# Tuning a minibinder against an Artemisia annua RWP-RK domain-containing protein

Target sequence: MEFEFQASNLNTEFDLSHITREMITRHFYMAVDQAAKKLGVGLSSLKRQCRAMGIKRWPCRKLNSLQELIKHFQDENAGEKSDLNTQEIIRRLEVLKRQVEENPDLELPINIKKLRQRAFKAKYKKKKTVKLVLSL

Starting binder, 88 residues: SQSFVISLFKDVKSLIKEIMSKLESEKEEDEFYSKVFSKKGIDKLLEITLKIKKGGNFVKSEKEYEEWVSFLKDLKSKLENYLKKLNQ

Predicted structure:
């Protein structure tokens, strides 16, 4: 049976392939397969569109890592007197997040690793201290 | 008096235990730690804990007493509010 609806399906797929960069960018914070579902396109079609736009790697992990780091410093800033250094760290992280949204293949600067280590150490210290307090 | 400080401290520990018993994931624990305990606050709580455990006359001045009472009352209030949100 020749699939007459294949021409209709093909036409529908091409119509949905007019997905703008802005539409793709809105979904950068979810996995690429989920983004494809939300956009109503096949995963291969989305990846092909991304490559055509110069996006080599889907930036979800990078962006979520930055967002978690921003949240960490925002929570520290809100818990006590505001620290000008913490406010500046948040501002720089927000700028970097925007830069990755504009250029998803941007490598994160080396100082991001140091900020991650600082956040991990602070979280670890709180957990360790609370457990010690409860045990004493 | 030192007995009031110990009473507030025991209330704080009891509230922390109750909250932690209601948390169901590592993510929820991380949010609790982040929202309730500042850097300075966690250090102060540990200082108070260690001095109470050592015993003796651990509060050295009226100024230190007032500082500890104020800190523990504030922390107790934060914990009560957090627990209230969990029960909603």
């Amino acid at each position: 049976m020749e699939f007459e609806f294949q021409a209709s399906n093909l036409n529908t797929e091409f119509d949905l392939s007019h997905i703008t960069r802005e539409m793709i960018t809105r979904h950068f914070y979810m996995a690429v397969d989920q983004a494809a579902k939300k956009l109503g396109v096949g995963l291969s079609s989305l990846k092909r569109q991304c490559r055509a736009m110069g996006i080599k790697r889907w930036p979800c992990r990078k962006l979520n890592s930055l967002q978690e780091l921003i949240k960490h410093f925002q929570d520290e800033n809100a818990g006590e007197k505001s620290d000008l250094n913490t406010q500046e760290i948040i501002r720089r992280l927000e700028v970097l997040k925007r830069q990755v949204e504009e250029n998803p293949d941007l490598e994160l600067p080396i100082n991001i690793k140091k900020l991650r280590q600082r956040a991990f150490k602070a979280k670890y210290k709180k957990k360790k201290t609370v457990k010690l307090v409860l045990s004493l | 008096s030192q007995s009031f400080v110990i009473s507030l401290f025991k209330d704080v520990k009891s509230l922390i235990k109750e909250i932690m018993s209601k948390l169901e994931s590592e993510k929820e624990e991380d949010e609790f730690y982040s929202k309730v305990f500042s850097k300075k606050g966690i250090d102060k709580l540990l200082e108070i804990t260690l001095k109470i455990k050592k015993g003796g006359n651990f509060v050295k001045s009226e100024k230190e007493y007032e500082e500890w009472v104020s800190f523990l009352k504030d922390l107790k209030s934060k914990l009560e509010n957090y627990l209230k949100k969990l029960n909603q």

The site on this RWP-RK protein spans an acidic patch around D75, a lysine-rich helical stretch from K123 to K127, and a mostly hydrophobic end from V130 to L136. All structures and binding outcomes here come from computation, and none has been measured. Each variant makes replacements in the current lead, the best binder so far, and is compared with it.

## 1. Y33->L and S34->T

Binder Y33 lies against target K126, K127 and V130, while S34 hydrogen-bonds to target D75. Would these replacements compromise the binder's hold?

Unlikely; the predicted hold stays about the same, and the lead stands. L33 keeps those neighbors, and T34 touches D75 without the hydrogen bond, suggesting that neither ring nor bond is essential.

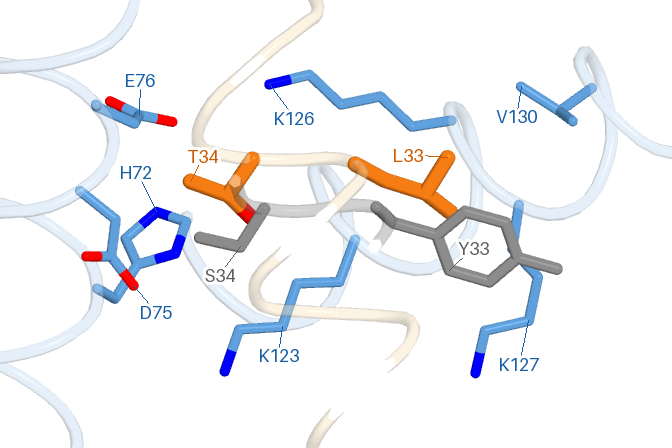
Y33->L and S34->T, with old side chains gray, new ones orange, and target residues including D75, K126 and V130 blue. Dashes in these pictures mark polar contacts in a single prediction; the text counts only contacts that most of the models share.

## 2. E26->D and Y33->L

Binder E26 forms a salt bridge with target K127, which Y33 also touches. How would you describe the impact of shrinking both?

Negligible, by prediction, so neither replacement is kept. The shorter D26 still reaches K127, and binder E29 joins it, while binder F37 loses target V130.

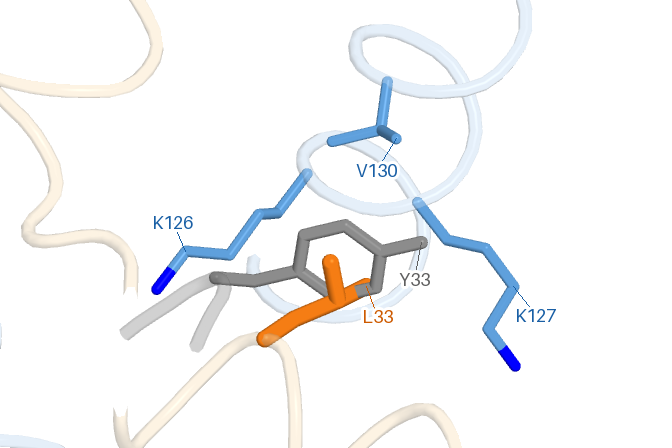
Y33->L beside target K126, K127 and V130.

## 3. F9->Y, K35->R and L45->K

Binder F9 and L45 both rest on target V133, and K35 pairs with target D75. Is this a gain-of-binding variant?

No, predicted binding falls sharply, and it is discarded. Its placement is too uncertain to read contacts from. A charged lysine facing hydrophobic V133 is a plausible cause, though not an isolated one.

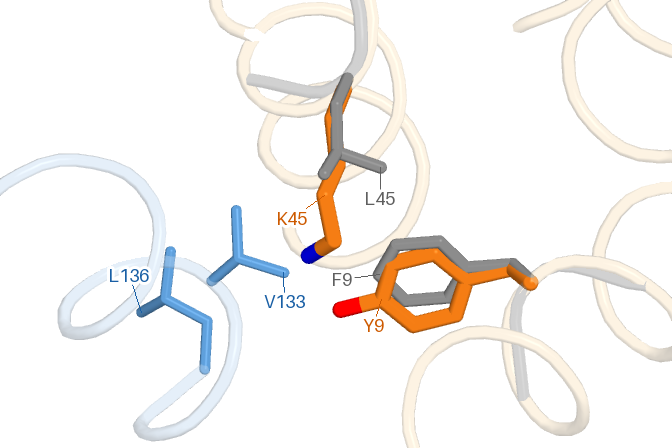
L45->K and F9->Y near target V133 and L136, with the variant laid onto the earlier pose.

## 4. I42->V and K78->H

Binder I42 sits against target K126 and T129, while K78 grazes target G79. Is binding gained or reduced?

Neither; the prediction hardly moves, and the lead stays. V42 keeps both contacts despite being smaller, and H78 finds no stable partner, apparently at little cost.

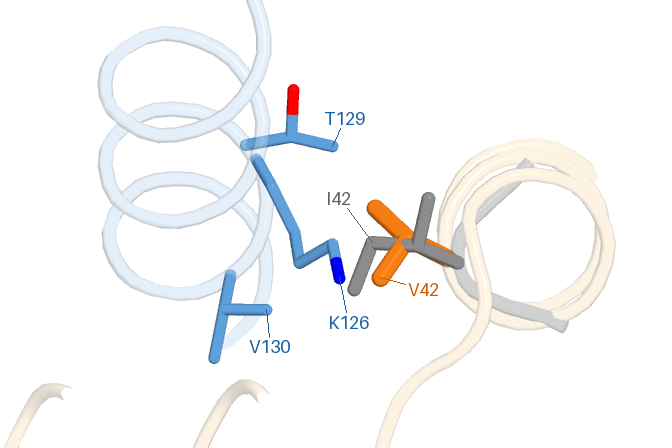
I42->V near target K126 and T129, with the old binder laid onto the new pose.

## 5. K17->F, S34->H and I42->V

Binder K17 touches target L134, S34 bonds to target D75, and I42 meets target K126 and T129. What is the verdict?

Neutral in the model, so nothing carries forward. F17 and V42 keep the old partners, while H34 switches to target K71, perhaps an even trade.

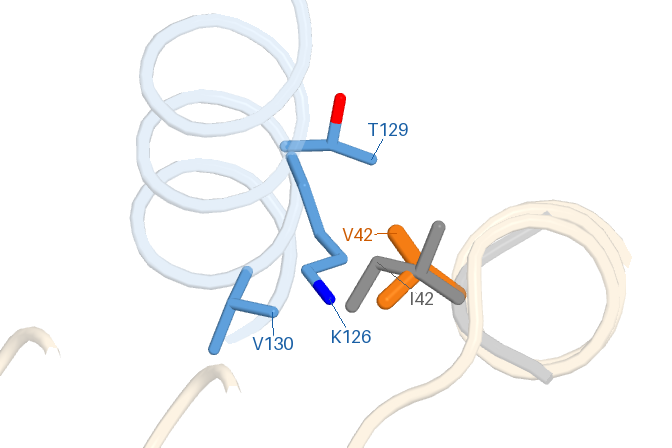
I42->V by target K126, T129 and V130, with the old binder superimposed on the new pose.

## 6. S34->I and K39->D

Binder S34 has its hydrogen bond to target D75, and K39 only brushes target E76. Would this pair compromise the hold?

Unlikely; the hold is predicted to tighten, and this variant becomes the current lead. I34 nestles among target H72, D75, E76, A122 and K123, while D39 forms a salt bridge with target K126. Broader packing across two target segments and better charge matching may both contribute.

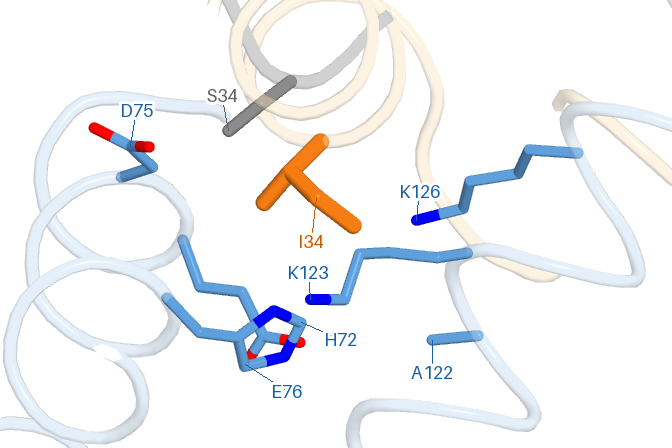
S34->I among target H72, D75, E76, A122 and K123.

## 7. D30->E, K35->H and T49->M

In the new lead, binder D30 touches target K123, K35 touches target D75, and T49 meets target V133 and L136. What impact would you expect?

Negative, by prediction, so the lead stays. E30 and H35 largely lose their contacts, and M49 trades L136 for target L132. Binder E31 also loses a salt bridge to target K71, and binder I34 leaves target H72, suggesting that the binder's second helix sits less snugly.

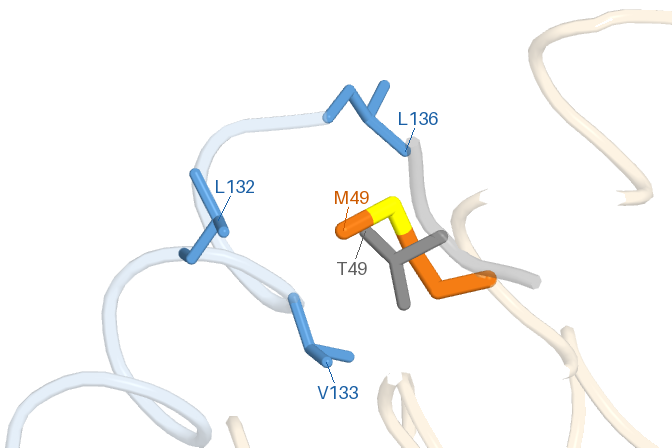
T49->M beside target L132, V133 and L136.

## 8. I34->W, S38->W and K78->N

Binder I34 lies between the target's acidic patch and lysine-rich helix, S38 touches target E80, and K78 has no consistent partner. Does this variant gain binding?

No, the predicted loss is large, and it is dropped. W34 contacts only target H72 and A119, and W38 merely skims the surface. The bulky rings may fit poorly here.

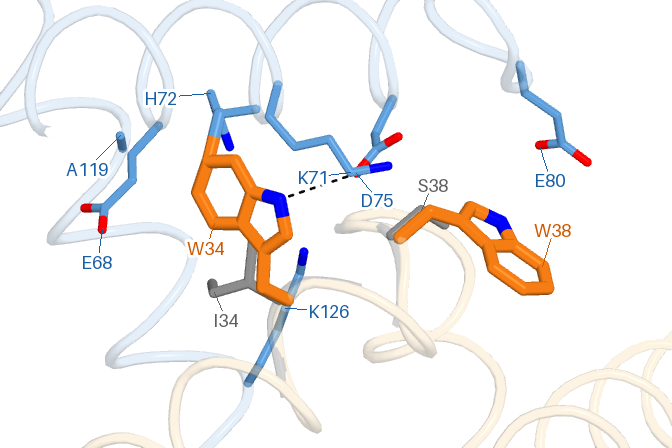
I34->W and S38->W near target H72, E80 and A119, with the old binder laid onto the new pose.

## 9. L46->M and K53->R

Binder L46 rests on target T129, and K53 on target L136. Is binding gained or reduced?

Neither; computed binding is about level, and the lead remains. M46 also reaches target L132, and R53 keeps L136, so an added contact need not mean an improvement.

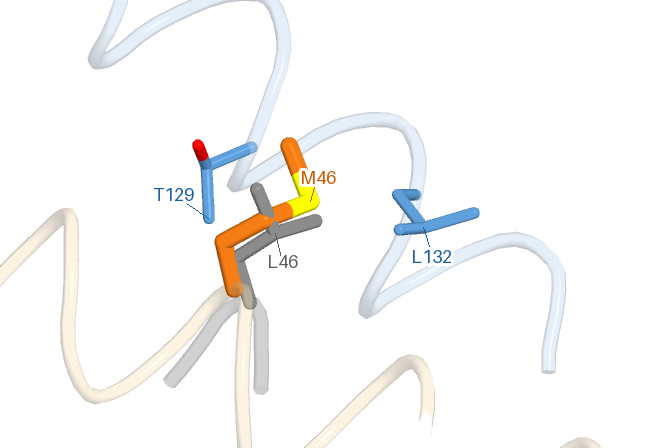
L46->M beside target T129 and L132.

## 10. F9->Y and D74->E

Binder F9 lies against target V133, while D74 makes no lasting target contact. Your verdict?

Neutral, as modelled, and neither is kept. Y9 eases away from V133, whose backbone gains a hydrogen bond from binder K13. This tolerance suggests that tyrosine alone does not explain variant 3.

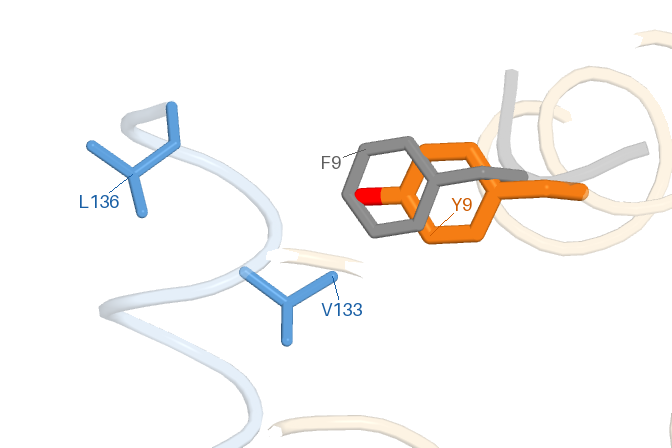
F9->Y beside target V133 and L136.

## 11. E31->Y, D43->E and L46->Y

Binder E31 and D43 form salt bridges with target K71 and K125, respectively, and L46 touches target T129. Would these replacements compromise the hold?

Yes, the predicted hold weakens, so the lead stands. E43 keeps its bridge and Y46 adds target L132, but uncharged Y31 scarcely reaches K71. Binder I34 also sheds much of its packing, and these losses may outweigh the addition.

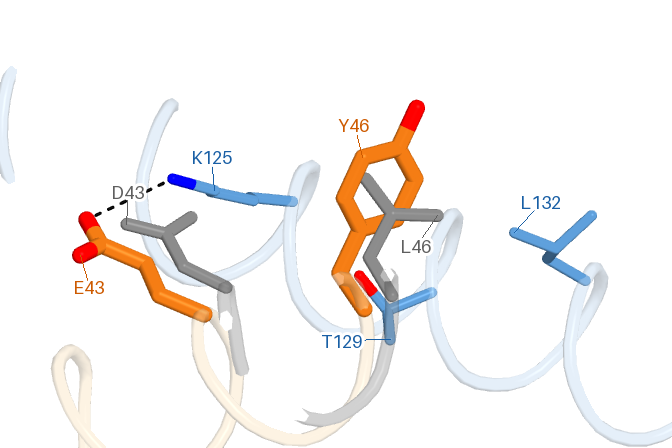
L46->Y and D43->E near target K125, T129 and L132.

## 12. K13->R, D30->H and L50->V

Binder K13 lies along target V133 and L134 and hydrogen-bonds to the L136 backbone. Binder D30 touches target K123, and L50 grazes target L132. How would you describe the impact?

Negative in the prediction, and the variant is set aside. R13 keeps the bond but loses L134, H30 hardly meets K123, and V50 remains peripheral. As in variant 7, contacts with target K71 and H72 disappear, which may account for the decline.

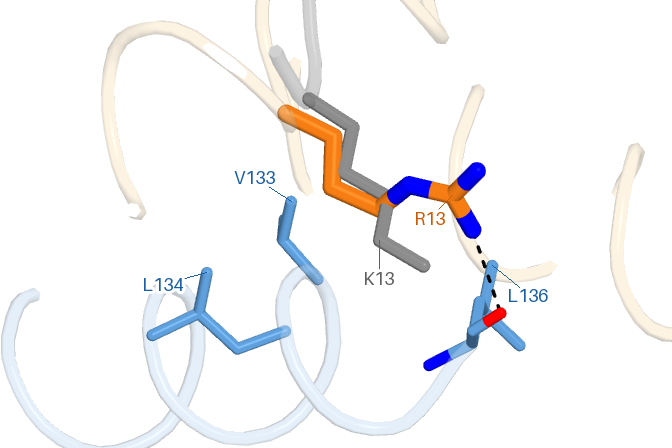
K13->R beside target V133, L134 and L136.

## 13. Y33->R, I42->A and L46->M

Binder Y33 contacts target K126, K127 and V130; I42 contacts target K125, K126 and T129; and L46 shares T129. Should this count as a gain-of-binding variant?

Yes, the predicted gain is large, and it becomes the current lead. R33 keeps tyrosine's partners, A42 makes only light contact, M46 spans target K128, T129 and L132, and binder I34 adds target K126. A smaller residue at 42 may let its neighbors settle closer, but the three effects cannot be separated.

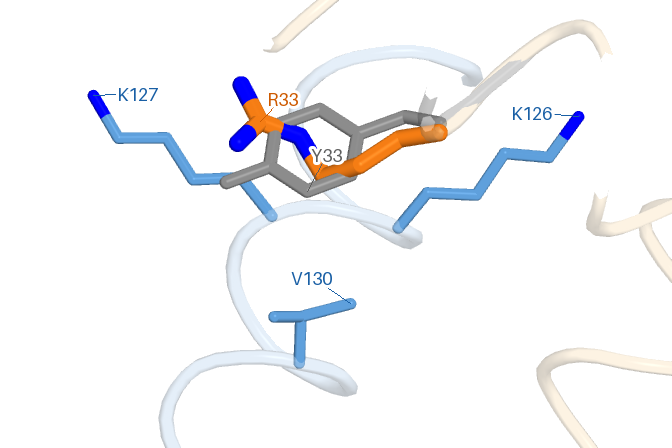
Y33->R beside target K126, K127 and V130.

## 14. F9->L, R33->A and K35->R

Binder F9 covers target V133 and L136, R33 runs along target K126, K127 and V130, and K35 touches target D75. Is binding gained or reduced?

Greatly reduced in the model, so the lead stays. R35 keeps D75, but L9 loses its footing and A33 only brushes the lysines. Shortening both side chains probably removes useful packing.

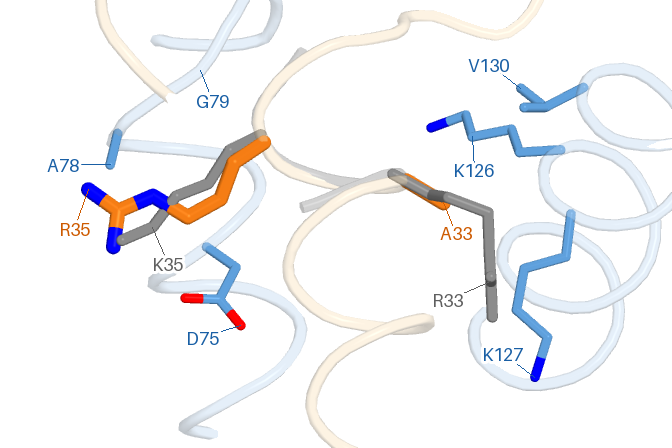
R33->A and K35->R near target D75, K126, K127 and V130.

## 15. R33->K, K53->R and K78->E

Binder R33 lies along the target's lysine-rich helix, K53 touches target L136, and K78 now forms a salt bridge with target E80. What is the verdict?

Strongly detrimental, by prediction, and nothing is kept. K33 loses target K127, R53 retains L136, and E78 puts a negative charge beside E80. Repulsion and reduced packing are likelier causes than R53, which variant 9 tolerates.

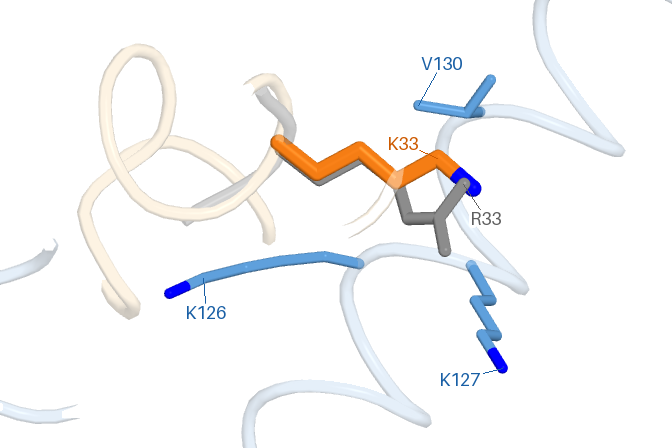
R33->K beside target K126, K127 and V130.

## 16. K13->R and E31->L

Binder K13 contacts target V133, L134 and L136, while E31 pairs with target K71 but sits near the like-charged target D75. Would this pair compromise the hold?

Yes, the predicted hold weakens greatly, and the lead is retained. R13 bonds to the V133 and L134 backbone, and L31 touches D75 without the K71 bridge. Binder I34 also loses target H72 and A122. The bridge may help seat the second helix, although R13 appears in another weakened variant too.

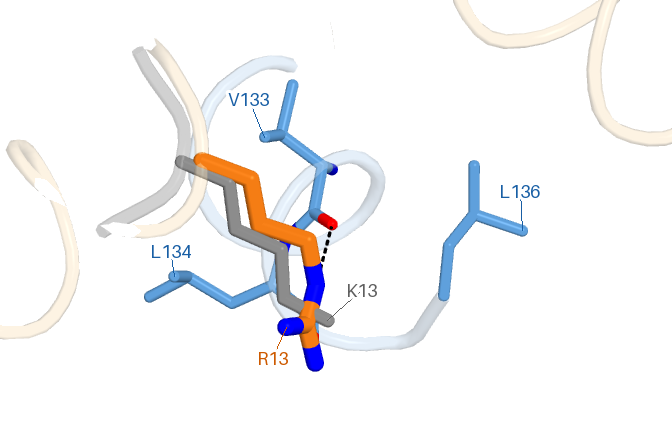
K13->R near target V133, L134 and L136.

## What this target wants from a binder

The best design is variant 13, which carries Y33->R, S34->I, K39->D, I42->A and L46->M and is predicted to bind far better than the start.

Final sequence: SQSFVISLFKDVKSLIKEIMSKLESEKEEDEFRIKVFSDKGADKLMEITLKIKKGGNFVKSEKEYEEWVSFLKDLKSKLENYLKKLNQ

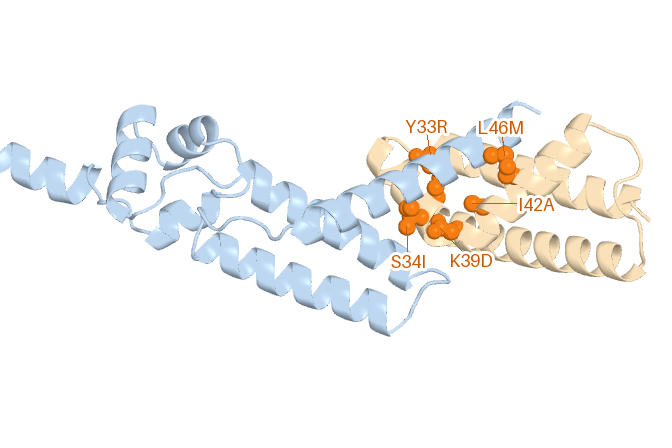
The final complex, with the target pale blue, the binder pale orange, and side chains that differ from the start as orange spheres.

At the center, the predictions favor a medium-sized hydrophobic residue at binder position 34, where isoleucine spans two target segments. Along the lysine-rich helix, they favor long R33 and flexible M46 combined with small A42. Arginine beside lysines can make sense because their hydrocarbon stems offer packing surface.

Around this center, they favor matched charges: binder E26, E31, D39 and D43 pair with target K127, K71, K126 and K125, respectively, and binder K78 with target E80. The target's hydrophobic end is covered by nonpolar surface from binder F9, I16, L45, T49, L50 and I52, with binder K13 bonding to its backbone.

The predictions disfavor variants with a charge at binder position 45, tryptophans at 34 and 38, shorter side chains at 9 and 33 together, no acid at 31, or an acid at 78. Each of these cautions is inferred from replacements made in combination.